Researcher: The target is the S1 motif domain of the ribonuclease E/G-like protein from Porphyra purpurea.

Target sequence: SDIYLGTVDKIFSGINAAFVDLGKNEYSGFIHISDTGPLKKKYYINNITNILTIRQKILVQIIKEPTLNKGPRLTANITLSGR

Starting nanobody, numbered sequentially like the target: QVQLVESGGALVQPGGSLRLSCAASGFTSYILEVRWYRQAPGKEREWVAAIDIHHGPTTYEDSVKGRFTISRDDARNTVYLQMNSLKPEDTAVYYCAAETLYFDDETGDYDLPDHWGQGTQVTVSS

Structure prediction before any mutation:
Amino acid sequence: SDIYLGTVDKIFSGINAAFVDLGKNEYSGFIHISDTGPLKKKYYINNITNILTIRQKILVQIIKEPTLNKGPRLTANITLSGR
Amino acid sequence: QVQLVESGGALVQPGGSLRLSCAASGFTSYILEVRWYRQAPGKEREWVAAIDIHHGPTTYEDSVKGRFTISRDDARNTVYLQMNSLKPEDTAVYYCAAETLYFDDETGDYDLPDHWGQGTQVTVSS
């Protein structure tokens, strides 16, 4: 439910995913291409490198909280609670 | 898959030095962190040192700080453990492990599985 302005830190093109730095003292979060819908600009949808670049600022929401050894799972499909 | 091979273990006198190697092959671009562990006879495996592959920070267990240095050679996909001022209590089988990134399409989640080498024996004895 938390919303962050994150910075793309690492891109793993082979699995179509990225780690996103959420700011000071926060875990980096994980985003998969399936959760990048609003970031797609046109018709290319099959490669994360066509959607994200290193150091890009993106608005993301936590959809799965971090665990002991993993950061949170993120989406760019922002949902506002109580609607 | 990621595969790891350790080498460099030997018999050495107290005060001596060794450099261990952990050579990685396979899908090495998915490695996030490499760690060294050791297991002495009759003891539990213990963490020794770690290096964050993407950002570079290194960390060490207190008993080896100042004596051991973990480093990397990206061109060779190899992580090293330089061990100086060796003591008999450093005698152990040394293992490298790689924390890797895996995305499971069925569950829609990611995991951070470890891959382990087979180990290399270090013996510090007069």

Modeller: Every structure and binding outcome here is computed rather than measured.

Researcher: Estimate whether Leu101→Tyr/Phe103→Ile in the binder's CDR3 improves, impairs or maintains binding.

Modeller: It likely impairs it severely. Leu101 sits against target Phe12, Ile15, Phe19 and Phe30, and binder Phe103 against target Ile15, Phe30 and His32. The edited design has no reliable placement, so I can only infer that this largely hydrophobic patch is selective about shape. The starting nanobody remains our template.

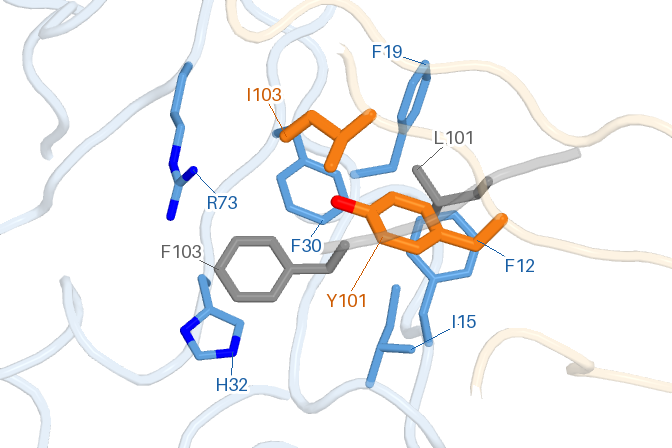
Leu101→Tyr/Phe103→Ile near target Phe12, Phe19 and Phe30, with old side chains gray, new ones orange and target residues blue. Dashes in these pictures mark polar contacts in a single prediction; the description keeps to bonds found in a majority of the models.

Researcher: Is Gly108→Leu/Asp111→Glu, in CDR3, expected to enhance or reduce affinity?

Modeller: It is expected to enhance it, and becomes the template. Asp111 only grazes target Lys70, whereas the longer glutamate forms a salt bridge with it. Binder Leu108 keeps glycine's backbone hydrogen bond to target Arg73, and binder Asp52 gains a salt bridge to target Lys10. Better charge pairing may explain the gain, though neither edit is isolated.

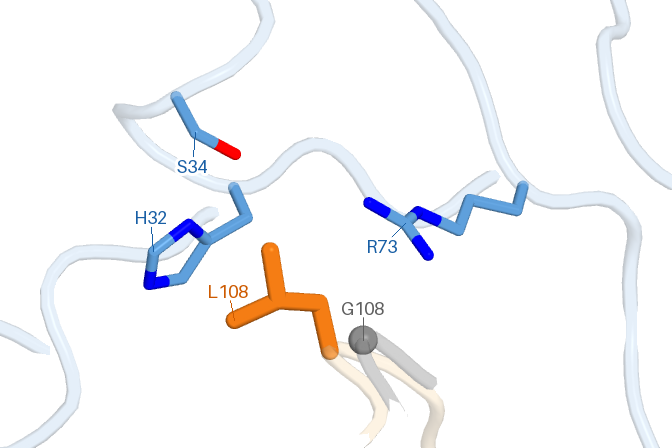
Gly108→Leu beside target His32, Ser34 and Arg73.

Researcher: What would you expect from Leu101→Phe/Phe103→Tyr?

Modeller: Expect much weaker binding, so the template stands. The original pair covers the hydrophobic patch around target Phe30, and this design cannot be docked with confidence. Extra bulk at 101 or a hydroxyl at 103 may fit poorly, even against aromatic partners.

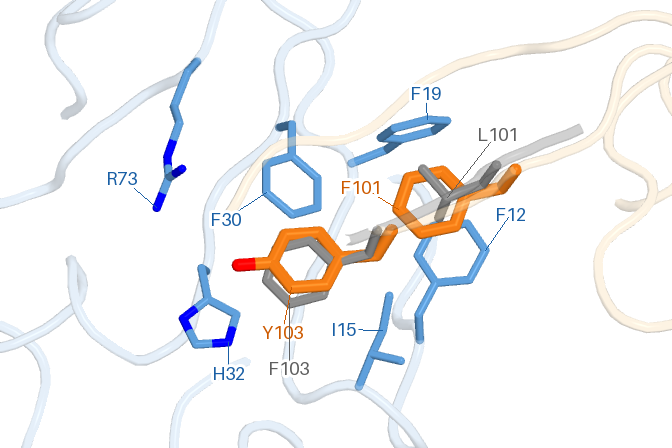
Leu101→Phe/Phe103→Tyr with target Phe12, Phe19, Phe30 and His32.

Researcher: Claim: His54→Ile/His55→Lys/Asp105→Tyr/Pro113→Ile binds better than the template. Agree or disagree?

Modeller: Agree, it is predicted to bind better, and all four edits carry forward. In CDR2, His55 hydrogen-bonds to target Asp9, while lysine forms salt bridges with target Asp9 and Asp21 and a hydrogen bond to Ser28. A long, positive side chain plausibly suits that acidic pair. Binder position 54 shifts from target Lys10 and Phe12 to Asp9 and Lys10. In CDR3, Tyr105 only brushes the target, and position 113 still makes no lasting contact.

Elsewhere, binder Leu108 and Leu112 gain packing against target His32 and Asn69 respectively. The binder loses its Asp52 salt bridge and some packing by Leu101 and Asp109. No single edit can take the credit.

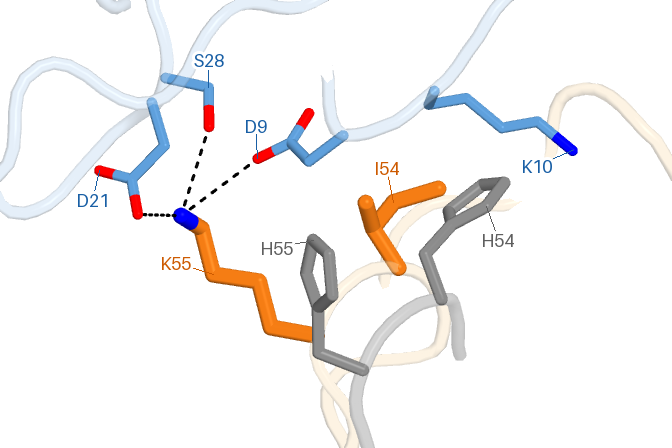
His55→Lys/His54→Ile near target Asp9, Lys10, Asp21 and Ser28, with the old binder overlaid on the new pose.

Researcher: Classify Lys55→Asn/Leu108→Ile/Asp109→Gly/Glu111→Tyr as affinity-enhancing, affinity-reducing or neutral.

Modeller: Strongly affinity-reducing, by prediction, so we keep the template. The edits remove the charges that pair binder Lys55 with target Asp9 and Asp21, binder Asp109 with target Lys64 and Lys70, and binder Glu111 with target Lys70. Those losses are a plausible cause, but no trustworthy complex emerges to check against.

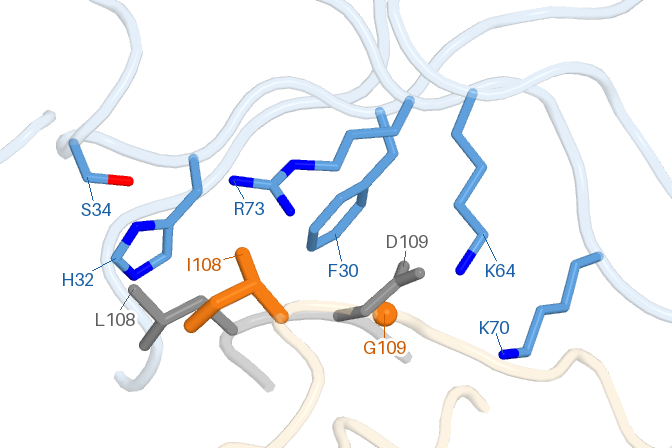
Leu108→Ile/Asp109→Gly near target His32, Lys64, Lys70 and Arg73.

Researcher: What does Lys55→His/Phe103→Leu/Leu108→His/Tyr110→Leu do to the strength of the complex?

Modeller: It greatly weakens the modelled complex and is dropped. Tyr110, in CDR3, rests on target Phe19, Phe30 and Lys70 and hydrogen-bonds to the backbone of target Gly71. The design gives up that ring, the ring at 103, the charge at 55 and the leucine against target His32. With its placement uncertain, any of these could matter.

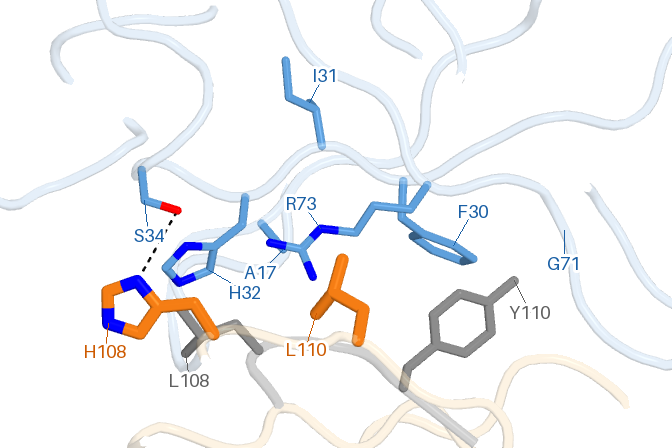
Tyr110→Leu/Leu108→His among target Phe30, His32, Gly71 and Arg73.

Researcher: Estimate whether Leu108→Ser/Asp109→Tyr improves, impairs or maintains binding.

Modeller: It likely impairs it badly, leaving the template unchanged. Serine offers target His32 less nonpolar surface than leucine, and tyrosine cannot replace aspartate's salt bridges to target Lys64 and Lys70. That reasoning rests on the old contacts, since the new ones cannot be assigned reliably.

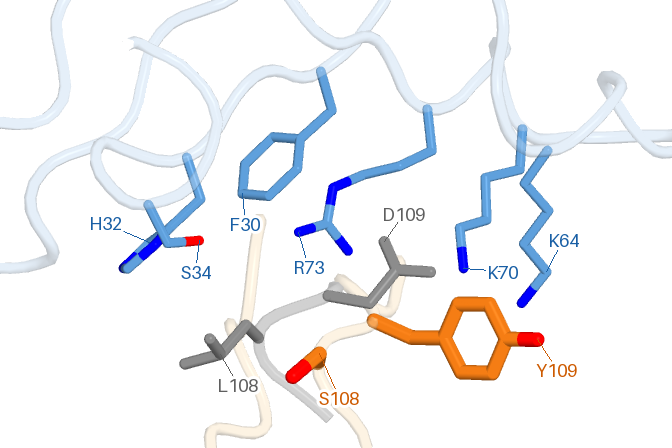
Asp109→Tyr/Leu108→Ser overlaid on the earlier design's pose, near target His32, Lys64 and Lys70.

Researcher: Is Leu101→Val/Tyr110→Gln expected to enhance or reduce affinity?

Modeller: It is expected to reduce it sharply, and neither edit is kept. Both original residues lie against target Phe19 and Phe30. Valine is shorter and glutamine is polar with no ring, so they probably cover those side chains less well, although no dependable binding mode emerges.

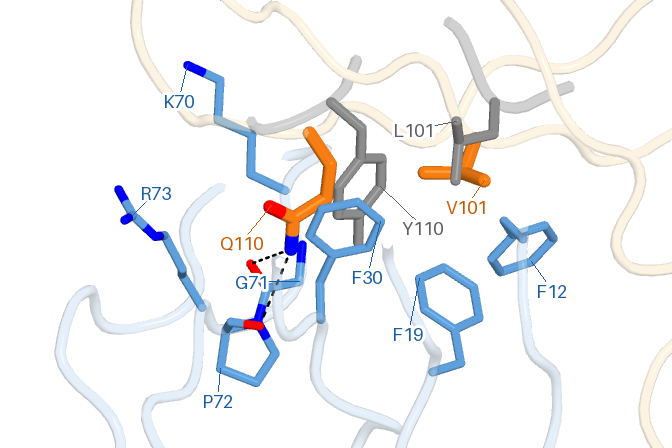
Tyr110→Gln/Leu101→Val with target Phe12, Phe19, Phe30 and Lys70.

Researcher: What would you expect from Ile54→Asn/Leu101→Ile/Tyr105→Glu/Thr107→Asp?

Modeller: Expect far weaker binding, so the template holds. Ile101 reaches the same three target phenylalanines as leucine, and binder Asp107 gains a backbone hydrogen bond to target Arg73. However, binder Asn54 loses target Asp9, and position 105 loses its faint contacts. Binder Tyr30, Lys55 and Leu108 also lose their respective contacts with target Ile15, Asp21 and His32, suggesting a loosening across the interface.

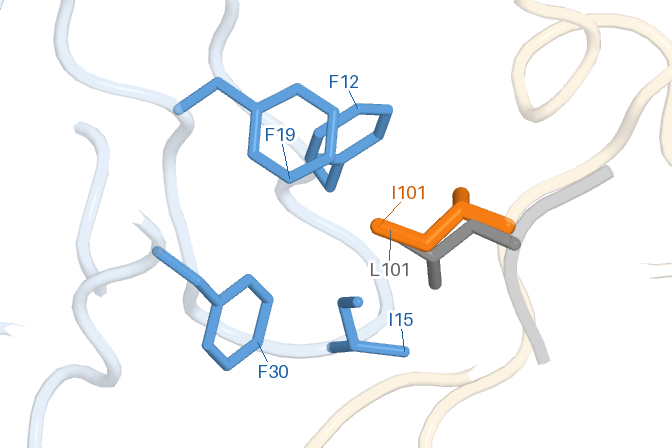
Leu101→Ile against target Phe12, Ile15, Phe19 and Phe30.

Researcher: Claim: Ile54→Asn/Leu108→Gly is a better binder than the template. Agree or disagree?

Modeller: Disagree; it is predicted to bind much worse and is set aside. Asparagine keeps target Lys10 but loses Asp9, while glycine keeps the backbone bond to target Arg73 but loses His32. Binder Lys55 also loses its hydrogen bond to target Ser28. Reduced packing at either edited site could be responsible.

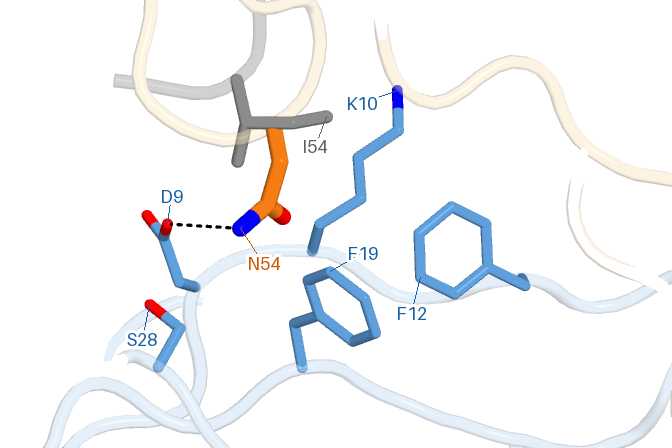
Ile54→Asn near target Asp9, Lys10 and Ser28.

Researcher: Classify Leu32→Tyr/Ile54→His as enhancing, reducing or neutral.

Modeller: Predicted affinity is greatly reduced, so the template stays. Leu32, in CDR1, touches target Phe12 and Phe19, but tyrosine keeps only Phe19. Binder His54 also settles on target Phe19, leaving Asp9 and Lys10. Binder Lys55 loses its bonds to target Asp9 and Ser28, and binder Leu108 leaves target His32. The two new rings may displace their neighbours.

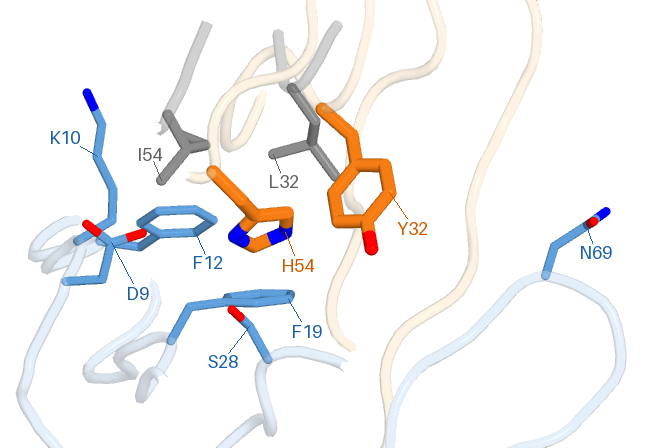
Ile54→His/Leu32→Tyr with target Asp9, Lys10, Phe12 and Phe19.

Researcher: What does Leu32→Ile/Ile54→Pro/Leu101→Val/Asp109→Ser do to the complex?

Modeller: It is predicted to weaken it drastically, and nothing carries forward. Both leucines facing target Phe12 and Phe19 become beta-branched residues, proline constrains the CDR2 backbone, and serine removes the charge facing target Lys64 and Lys70. Each is a possible cause, but the bound geometry is too uncertain to interpret.

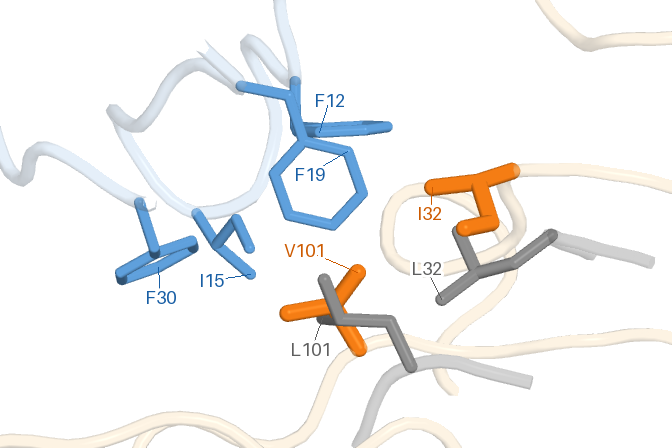
Leu101→Val/Leu32→Ile beside target Phe12, Phe19 and Phe30.

Researcher: Estimate whether Ser29→Glu/Glu99→Lys improves, impairs or maintains binding.

Modeller: It likely improves it, and this becomes the template. Position 29, in CDR1, skims target Lys10 and Phe12 before and after. In CDR3, Glu99 has no lasting contact, and lysine just reaches target Tyr27. Binder Tyr110 loses its hydrogen bond to target Gly71, and binder Glu111 its salt bridge to target Lys70. The contacts do not explain the gain.

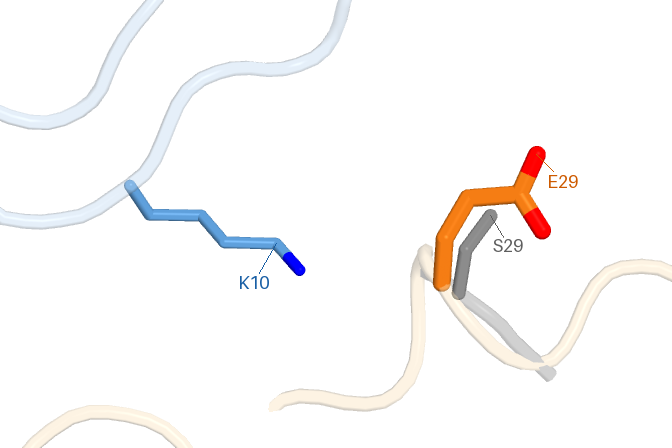
Ser29→Glu near target Lys10.

Researcher: Is Glu29→Met/Leu108→Ser expected to enhance or reduce affinity?

Modeller: It is expected to reduce it greatly, and is not kept. Met29 loses glutamate's glancing contacts, while Ser108 retains both target His32 and the backbone bond to Arg73. Binder Leu101 comes off target Phe30, which may be costly, but binder Tyr30, Ile54 and Leu112 gain contacts, so the explanation is incomplete.

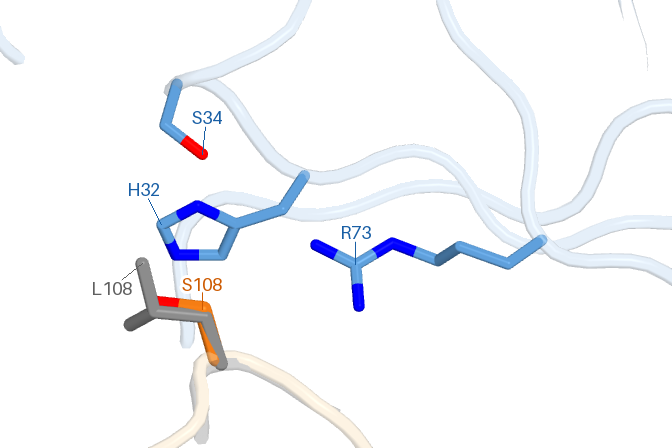
Leu108→Ser beside target His32, Ser34 and Arg73.

Researcher: What would you expect from Glu29→Ser/Tyr105→Glu?

Modeller: Expect roughly unchanged binding, with the template retained. Serine grazes target Lys10 and Phe12 as glutamate does, and position 105 gives up only a light touch on target Gly14 and Ile15. Both sites seem tolerant, unless the edits offset each other.

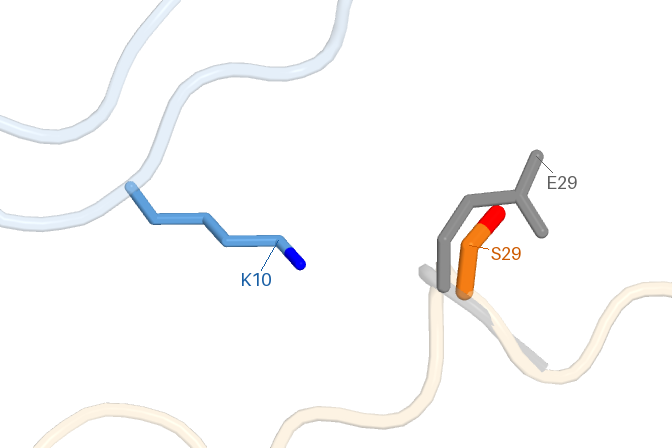
Glu29→Ser near target Lys10.

Researcher: Claim: Phe103→Thr/Tyr110→Thr binds better than the template. Agree or disagree?

Modeller: Disagree; computed binding is far worse. Both rings meet target Phe30, and between them they also cover target Ile15, Phe19, His32 and Lys70. Small, polar threonines probably cannot fill that space, and the design finds no convincing position on the target.

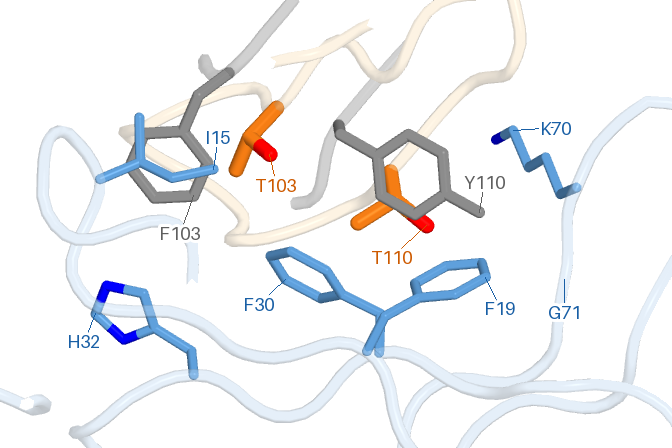
Tyr110→Thr/Phe103→Thr with target Ile15, Phe19, Phe30, His32 and Lys70.

Researcher: Which design is best overall?

Modeller: The current template, predicted to bind far better than the start, with a confidently modelled interface. It carries Ser29→Glu/His54→Ile/His55→Lys/Glu99→Lys/Asp105→Tyr/Gly108→Leu/Asp111→Glu/Pro113→Ile.

Final sequence: QVQLVESGGALVQPGGSLRLSCAASGFTEYILEVRWYRQAPGKEREWVAAIDIIKGPTTYEDSVKGRFTISRDDARNTVYLQMNSLKPEDTAVYYCAAKTLYFDYETLDYELIDHWGQGTQVTVSS

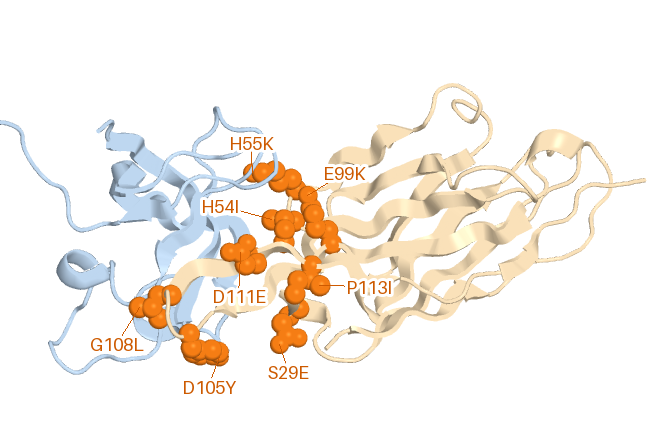
The whole final complex, with the target pale blue, the binder pale orange and side chains that differ from the start as orange spheres.

Researcher: What does this target want from a binder?

Modeller: The predictions favor closely fitted hydrophobic cover for target Phe12, Ile15, Phe19 and Phe30, supplied by binder leucines at 32 and 101 and the rings of Tyr30, Phe103 and Tyr110. Around it they favor complementary charges, with binder Lys55 facing target Asp9 and Asp21, and binder Asp109 facing target Lys64 and Lys70. Aliphatic binder residues complete the rim: Ile54 on target Asp9 and Lys10, Leu108 on target His32, and Leu112 on target Asn69. Binder positions 29 and 105 look less demanding.

They disfavor reshaping binder Leu32 or Leu101, even conservatively, replacing Phe103 or Tyr110, removing the charge at 55 or 109, and giving up Ile54 or Leu108. Because those edits all come in combinations, the case for preserving the whole arrangement is firmer than the case for any one residue.